Student: The target is a type II toxin-antitoxin system PemK/MazF family toxin: MTSNRPFPPASFPQIGEVYWVNLPNQPNDPHQPRTAIVISPNGRNKSCNDIIVVPTTSSAKFRAHPLVHVLLPAGEGGLKRNSIVRCDQVTTIDKSLLGSGALGSPIGAKYQEQIIRGVRRAIADPTA

The starting nanobody, numbered sequentially, is: QVQLVESGGGLVQAGGSLRLSCAASGNIHSIIDVGWYRQTPGSQRELVATIDNIRGRYAGNTNYVDSVKGRFTISGDNAKNTVYLQMSSLKPEDTAVYYCNLADLNTATGRVYLYWGQGTQVTVSS

Computed backbone of the complex, before any changes:
């Protein structure tokens, strides 16, 4: 039976959705779990066991670098705090590391474009 | 295994007050935070307020969207596993279905589970 829930789960993670994740190989990081944004295309998100994400931080001590970090306001994508997307920390993870569902609707297109550009800069794309 | 039950909604005149409750039950491991969201037909769900849970206590940070600051207060009762949204100075634009969301970290697996309530209607008449 389906419920009339405000945010029914999709059958696979969608690009721009925010999830809680437990990122592997994060030694000495006291902020696990953390939120991350799905940036892989939906074809991969549907068909593969892994996805590509960029993590966020809400730490007041973190200094954003405008070329590779994107500021998201609280509420965007369901985030509960103002957050900084760390595009230079892009990673591939197994879907099993995602929390049980997205925090909300995908982040807006303008933020997705900024994040994609930040990732391109982080991997030395000269056209970014 | 976790159920959230919202209550306290209803019809109220502008300027009035309501207190919403979100009671959590079931096999809760380690609550990260609880938030209240609201939604009107045809719109995306909007964050309203959040409260962190630190080491089993709702004594952590709170956060509010600008449109409710000074009017709404989120709080928690650790003994009852219940989070409240005290709404004061209500306006017609606060009319919405209010949902609570609980993020629970399963310490055995490291996975975070999100739970949503079914929602409670708040209607503010002018």
């Amino acid at each position: 039976m389906t419920s009339n829930r405000p945010f029914p789960p999709a059958s696979f993670p969608q690009i721009g959705e925010v999830y809680w994740v437990n990122l592997p190989n994060q030694p000495n990081d006291p902020h696990q779990p953390r939120t991350a944004i799905v940036i892989s295309p939906n074809g991969r998100n549907k068909s593969c066991n892994d996805i590509i994400v960029v993590p966020t931080t809400s730490s007041a001590k973190f200094r954003a670098h405008p070329l590779v970090h994107v500021l998201l306001p609280a509420g965007e994508g369901g985030l509960k705090r103002n957050s900084i997307v760390r595009c230079d920390q892009v990673t591939t993870i197994d879907k099993s590391l995602l929390g049980s569902g997205a925090l909300g609707s995908p982040i807006g297109a303008k933020y997705q474009e900024q994040i994609i550009r930040g990732v391109r800069r982080a991997i030395a794309d000269p056209t970014a | 295994q976790v159920q959230l039950v919202e209550s306290g909604g209803g019809l109220v005149q502008a300027g009035g007050s309501l207190r919403l409750s979100c009671a959590a039950s079931g096999n809760i491991h380690s609550i990260i935070d609880v938030g209240w969201y609201r939604q009107t037909p045809g719109s995306q769900r909007e964050l309203v307020a959040t409260i962190d849970n630190i080491r089993g206590r709702y004594a952590g940070n709170t956060n509010y969207v600008d449109s409710v600051k000074g009017r709404f207060t989120i709080s928690g009762d650790n003994a009852k596993n219940t989070v409240y949204l005290q709404m004061s100075s209500l306006k017609p634009e606060d009319t919405a279905v209010y949902y609570c969301n609980l993020a629970d970290l399963n310490t055995a697996t490291g996975r975070v589970y999100l739970y949503w309530g079914q929602g409670t209607q708040v209607t503010v008449s002018s």

All structures and changes in binding here are predicted rather than measured.

The first round is T50Y/R111F. Binder Thr50 rests against target Lys80, and binder Arg111 hydrogen-bonds to the backbone of target Leu98. Is the variant worth synthesizing for tighter binding?

Tutor: No, it is predicted to bind worse. Tyr50 adds a hydrogen bond to target Arg81, but Phe111 only grazes the target, and binder Asn63 loses its bond to the Lys80 backbone. The lost bonds may outweigh the gain.

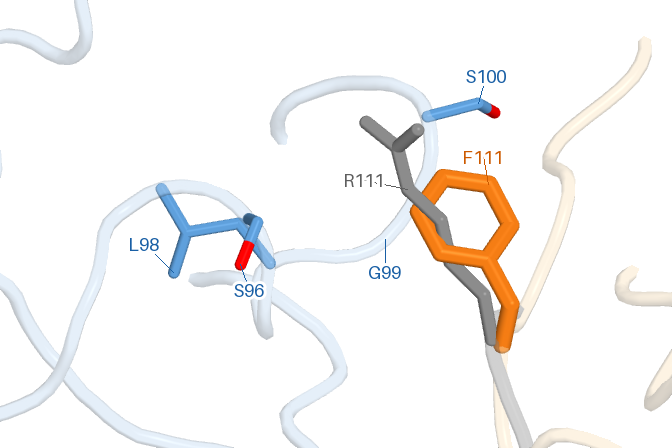
R111F near target Ser96 and Leu98, with the old side chain gray, the new one orange and target residues blue. Here and below, any dashes link polar atoms that lie close in one sampled model; the description keeps to bonds found in a majority of the models.

Student: Binder Ile32 touches target Trp20, binder Asp33 and Thr50 meet target Lys80, and binder Asp52 pairs with target Arg81. Does I32V/D33E/T50I/D52K gain affinity?

Tutor: No, predicted affinity falls sharply, and no reliable pose emerges. Placing lysine beside the positive Arg81 may contribute, but four replacements come together.

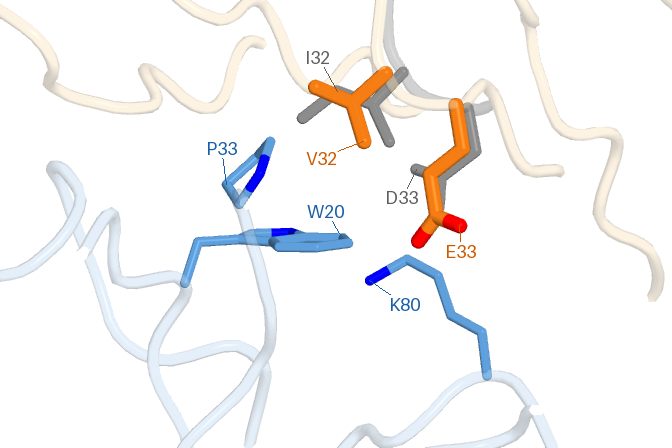
D33E and I32V near target Trp20, Pro33 and Lys80.

Student: Binder Ala103 and Gly110 only brush target Trp20 and Asn22, respectively. Does binding get worse or better with A103D/G110K?

Tutor: Better, the prediction says, so this becomes the parent sequence. Asp103 forms a salt bridge with target Lys80 and both packs against and hydrogen-bonds to Trp20, while Lys110 leans on Asn22. Both longer side chains plausibly help by reaching underused surface.

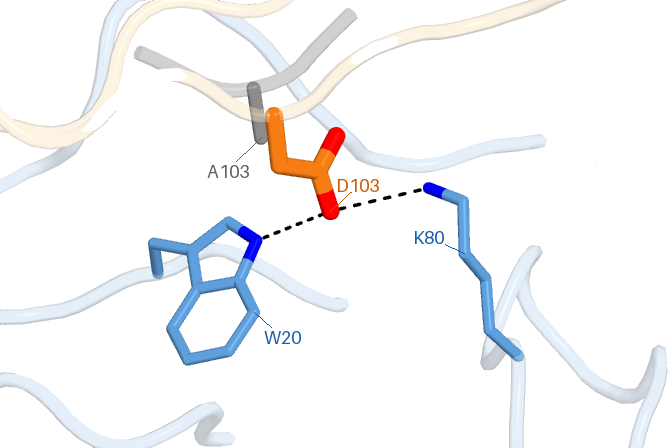
A103D with target Trp20 and Lys80.

Student: Binder Ile32 contacts target Trp20, while binder Thr107 has no steady partner. Does I32L/T107R raise, lower or preserve binding?

Tutor: It roughly preserves predicted binding, and the parent stays. Leu32 offers Trp20 a similar hydrophobic surface, and Arg107 finds no partner. Binder Asp33 loses its salt bridge without evident net cost.

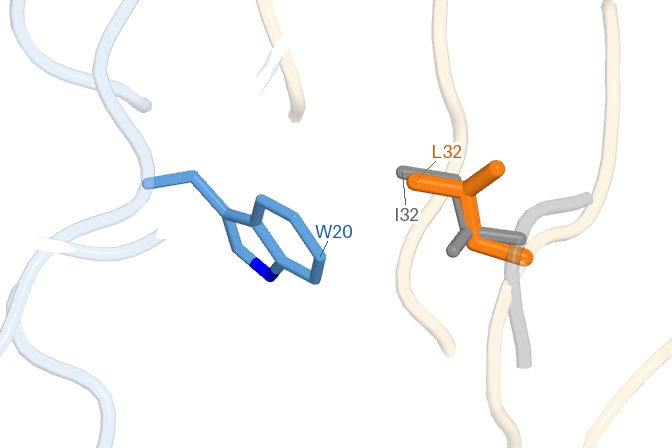
I32L beside target Trp20.

Student: Binder Asp33 pairs with target Lys80. Binder Leu114 has a backbone hydrogen bond with target Ser100 and lies against target Leu103. Is D33N/L114E likely to strengthen binding?

Tutor: No, it is expected to weaken it greatly. Asn33 hydrogen-bonds to Lys80 without pairing charges, and Glu114 keeps the backbone bond but leaves Leu103. Removing a charge near lysine and adding one at a hydrophobic spot could both hurt.

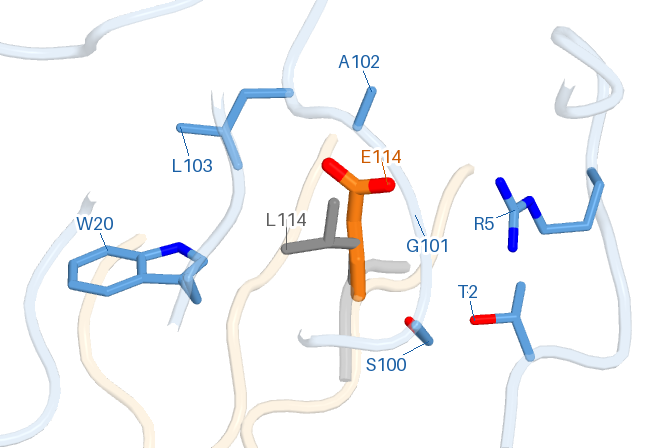
L114E near target Ser100, Gly101 and Leu103.

Student: In the binder, Asp33 pairs with target Lys80, Thr109 has no steady partner, and Lys110 touches target Asn22. Binder Val112 meets target Trp20 and Pro33 and bonds backbone to backbone with target Ser100. Is D33A/T109E/K110P/V112P worth making?

Tutor: No, modelled binding is far worse, with no trustworthy pose. Proline lacks an amide hydrogen and restricts the backbone, so it may disrupt this loop, while alanine cannot form a salt bridge.

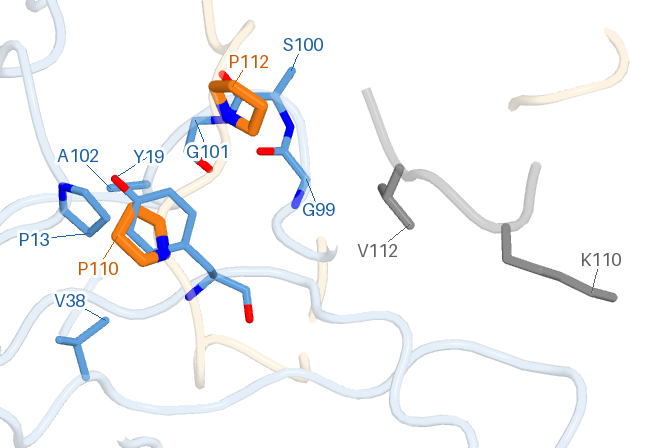
V112P and K110P laid onto the parent's pose, near target Gly99, Ser100 and Gly101.

Student: Binder Val34 grazes target Lys80, and binder Asn101 hydrogen-bonds to it. Binder Leu105 touches target Pro33, and binder Leu114 meets target Ser100 and Leu103. Does V34A/N101M/L105R/L114G improve affinity?

Tutor: No, computed affinity drops steeply. The pose is too uncertain to read contacts from, though losing two leucines and a hydrogen-bonding amide is a plausible cause.

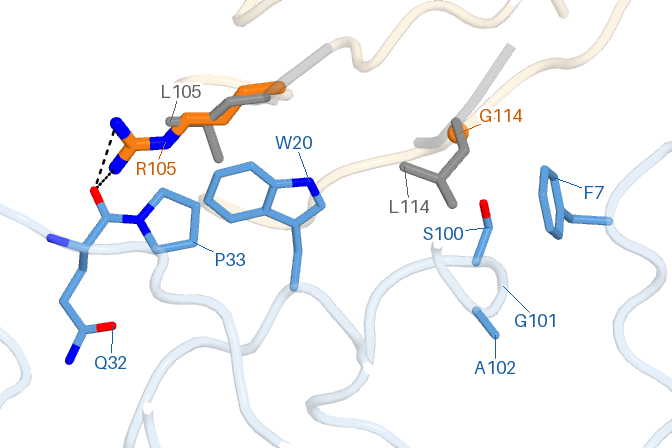
L114G and L105R near target Trp20, Pro33 and Ser100.

Student: With binder Val34 scarcely reaching target Lys80, is binding worse or better with V34Q alone?

Tutor: Better, as modelled, and V34Q joins the parent sequence. Gln34 still only grazes Lys80, so its own contacts don't explain the gain. Elsewhere, binder Gln44 and Tyr99 now touch target Ser105 and Phe7, while binder Asp103 loses its packing on target Trp20.

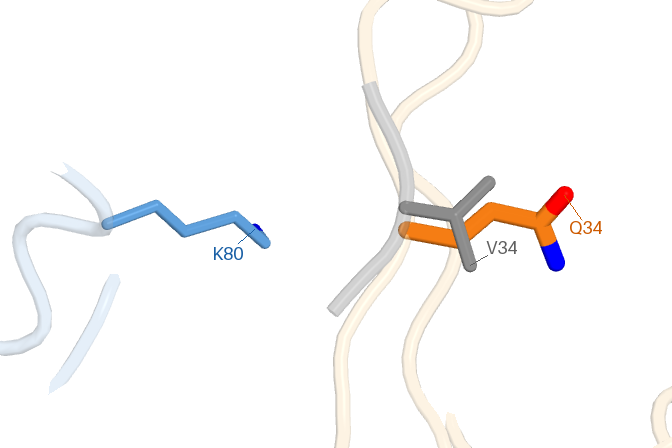
V34Q beside target Lys80.

Student: Binder Asn101 bonds to target Lys80, binder Leu105 touches target Pro33, and binder Thr107 and Tyr115 lack steady contacts. Does N101Y/L105Y/T107R/Y115N raise, lower or preserve binding?

Tutor: It raises predicted binding, and all four replacements carry forward. Tyr101 both hydrogen-bonds to Lys80 and packs against it. Tyr105 keeps Pro33 and adds packing and a hydrogen bond with target Asn22. Arg107 stays free, and Asn115 brushes target Ser3. The binder's framework also gains hydrogen bonds. The tyrosines may help by combining a broad ring with a polar tip, but neither is tested alone.

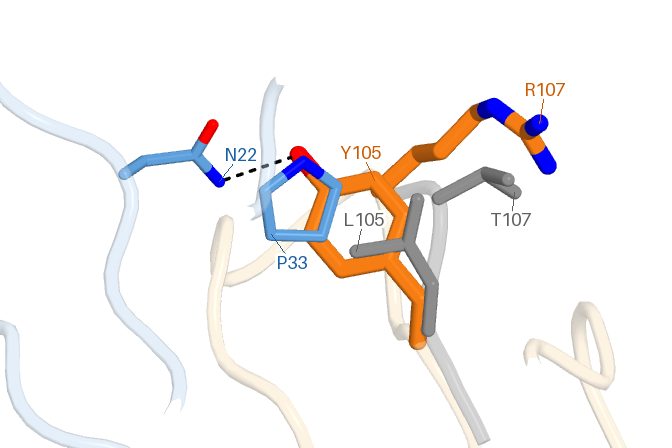
L105Y and T107R with target Asn22 and Pro33.

Student: Binder Asp103 bonds to target Trp20 and Lys80, and binder Asn115 brushes target Ser3. Is D103W/N115D likely to strengthen binding?

Tutor: No, it is predicted to weaken it. Trp103 packs against target Trp20, Ala102 and Leu103, and Asp115 has no steady contact. The added bulk apparently cannot replace Asp103's hydrogen bond and salt bridge.

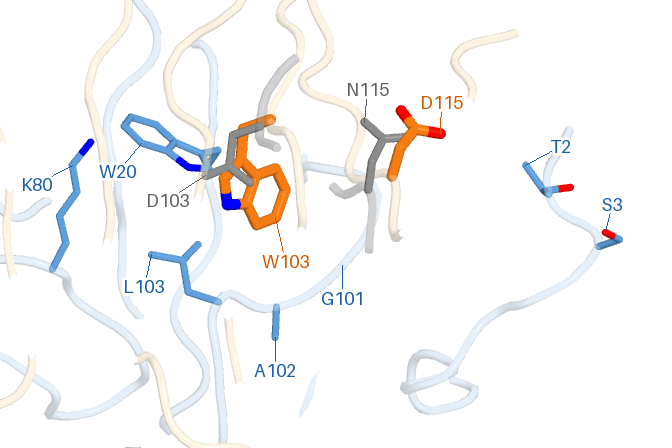
D103W and N115D near target Ser3, Trp20 and Lys80.

Student: Binder Lys110 has a backbone hydrogen bond with target Asn22. Is K110R worth synthesizing?

Tutor: Probably not; predicted binding looks unchanged, so lysine stays. Arg110 only skims Asn22, suggesting that this bond matters little when the positive charge is kept.

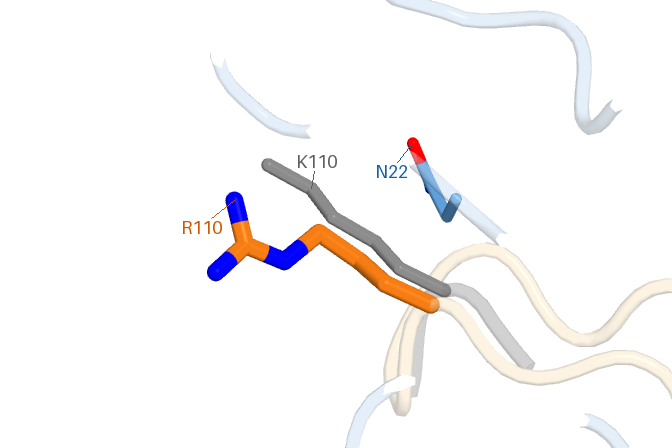
K110R beside target Asn22.

Student: Binder Arg111 bonds to the backbones of target Ser96 and Leu98, and binder Val112 meets target Trp20, Pro33 and Ser100. Does R111I/V112L gain affinity?

Tutor: No, expected affinity is much lower. Leu112 keeps valine's contacts, but Ile111 trades both hydrogen bonds for packing on target Leu97. That trade is the likelier cause, since a hydrocarbon side chain cannot donate hydrogen bonds to backbone carbonyls.

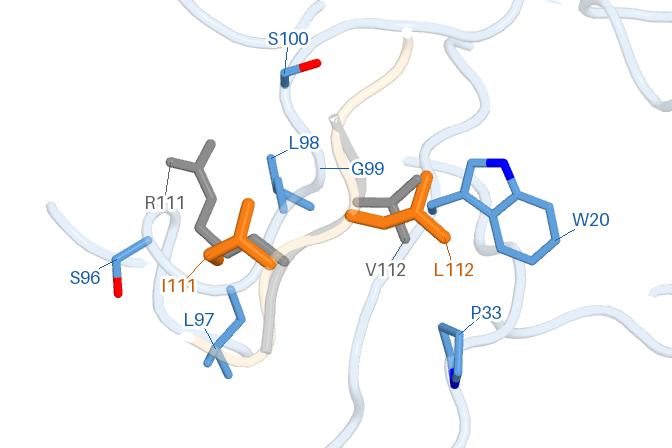
V112L and R111I near target Trp20, Pro33 and Leu97.

Student: Binder Asp33 pairs with target Lys80, and binder Leu114 lies against target Gly101 and Leu103. Does D33S/L114F make binding worse or better?

Tutor: Far worse, by prediction. Ser33 hardly reaches Lys80, and binder Tyr101 loses its hydrogen bond there. Phe114 retains the backbone bond with target Ser100 but loses the packing, suggesting that shape matters as well as hydrophobicity.

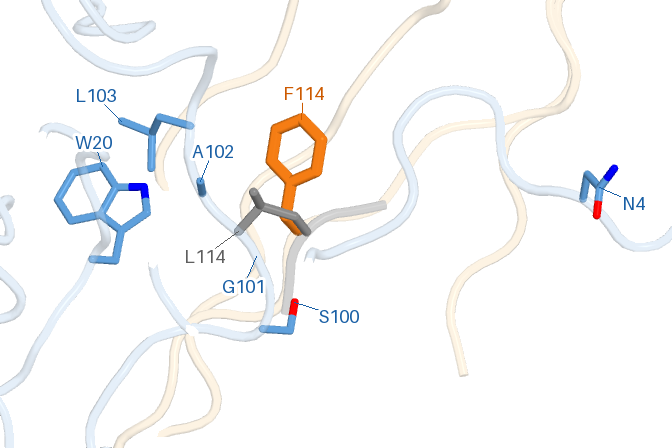
L114F near target Ser100, Gly101 and Leu103.

Student: Binder Ile32 touches target Trp20, binder Tyr101 bonds to target Lys80, binder Arg111 bonds to the target backbone, and binder Tyr113 grazes target Ser100. Does I32L/Y101I/R111K/Y113E raise, lower or preserve binding?

Tutor: It lowers computed binding. Leu32 adds contact with target Pro33, Lys111 keeps both backbone bonds, and Glu113 pairs with target Arg5. However, Ile101 scarcely meets Lys80, and binder Asp33 moves its salt bridge to target Arg81. The looser hold on Lys80 may outweigh the additions.

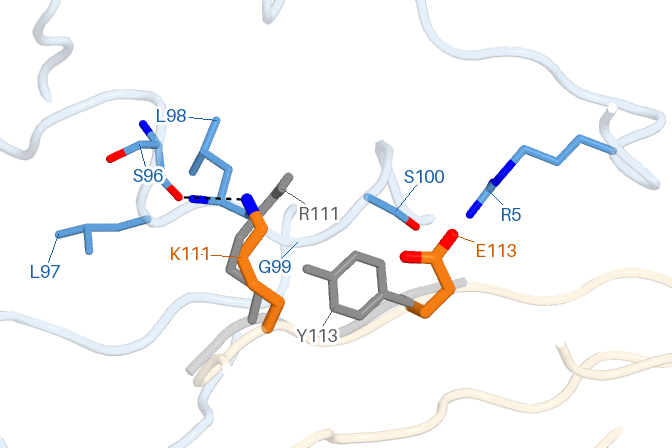
R111K and Y113E near target Arg5, Ser96 and Leu98.

Student: Binder Ile32, Tyr101 and Arg111 still have those parent contacts, and binder Asp103 links target Trp20 and Lys80. Is I32G/Y101N/D103H/R111S likely to strengthen binding?

Tutor: No, modelled binding is much weaker, and the pose shifts. Gly32 and Ser111 lose steady contact. Asn101 still bonds to Lys80 and His103 to Trp20, but both salt bridges to Lys80 disappear. The losses probably add up.

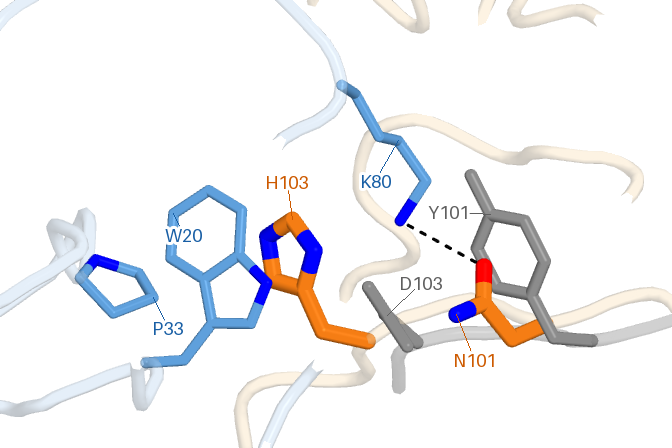
D103H and Y101N near target Trp20, Pro33 and Lys80.

Student: Is D103W alone worth synthesizing, given binder Asp103's bonds to target Trp20 and Lys80?

Tutor: No, it is predicted to bind far worse. Trp103 again packs against target Trp20, Ala102 and Leu103 but makes neither polar bond. Binder Asp52 picks up a salt bridge to Lys80, apparently without compensating. This round isolates the value of aspartate over tryptophan here.

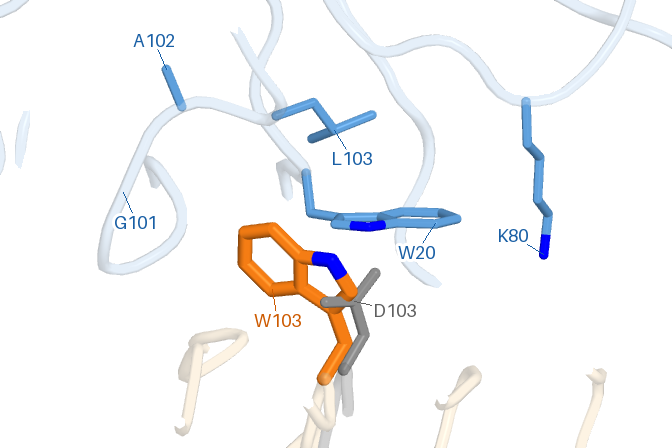
D103W among target Trp20, Lys80, Ala102 and Leu103.

Student: Binder Leu114 meets target Ser100, Gly101 and Leu103, and binder Asn115 brushes target Ser3. Is L114P/N115D a gain in affinity?

Tutor: No, predicted affinity falls. Asp115 pairs with target Arg5, but Pro114, though touching Ser100 and Gly101, loses the backbone bond and the Leu103 contact. Those losses likely cost more than the salt bridge returns.

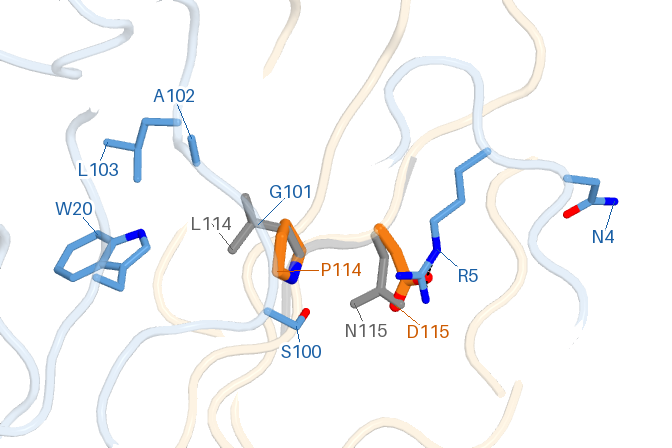
L114P and N115D near target Arg5, Ser100 and Leu103.

Student: With binder Asp103 bonded to target Trp20 and Lys80, and binder Asn115 near target Ser3, is binding worse or better with D103P/N115D?

Tutor: Much worse, as computed. Pro103 only grazes Trp20, and Asp115 hardly reaches target Ser100. Losing Asp103's polar bonds is again the likely reason.

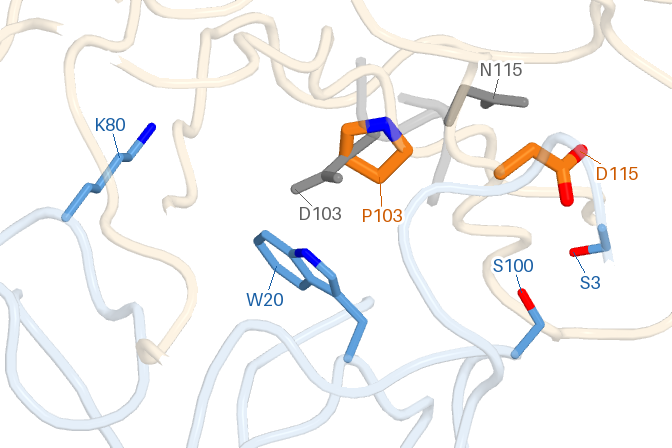
D103P and N115D near target Trp20, Lys80 and Ser100.

Student: Which design is best overall?

Tutor: The one carrying V34Q/N101Y/A103D/L105Y/T107R/G110K/Y115N, which has a confidently modelled interface and is predicted to bind far better than the start: QVQLVESGGGLVQAGGSLRLSCAASGNIHSIIDQGWYRQTPGSQRELVATIDNIRGRYAGNTNYVDSVKGRFTISGDNAKNTVYLQMSSLKPEDTAVYYCYLDDYNRATKRVYLNWGQGTQVTVSS

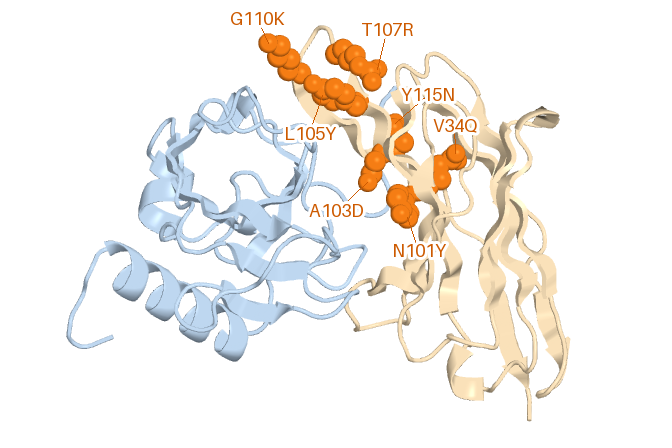
The final complex, with the target pale blue, the binder pale orange and side chains that differ from the start as orange spheres.

Student: What does this target want from a binder?

Tutor: The predictions favor surrounding target Lys80 with negative charge and hydrogen bonds, from binder Asp33, Tyr101 and especially Asp103, which also engages target Trp20. Binder Asp52 supplies the matching charge for target Arg81.

They also favor aliphatic side chains at binder positions 32 and 112 against target Trp20, and leucine at 114 against target Leu103, with the backbones of 112 and 114 free to bond to target Ser100. Binder position 111 appears to need a long hydrogen-bond donor such as arginine, while tyrosine at 105 suits target Asn22 and Pro33. Binder Gln34 helps for unclear reasons.

Variants that remove the acids at binder 33 or 103, replace Leu114, or put proline in the contacting loop all fare worse in the predictions, though most carry several replacements, so individual blame remains uncertain.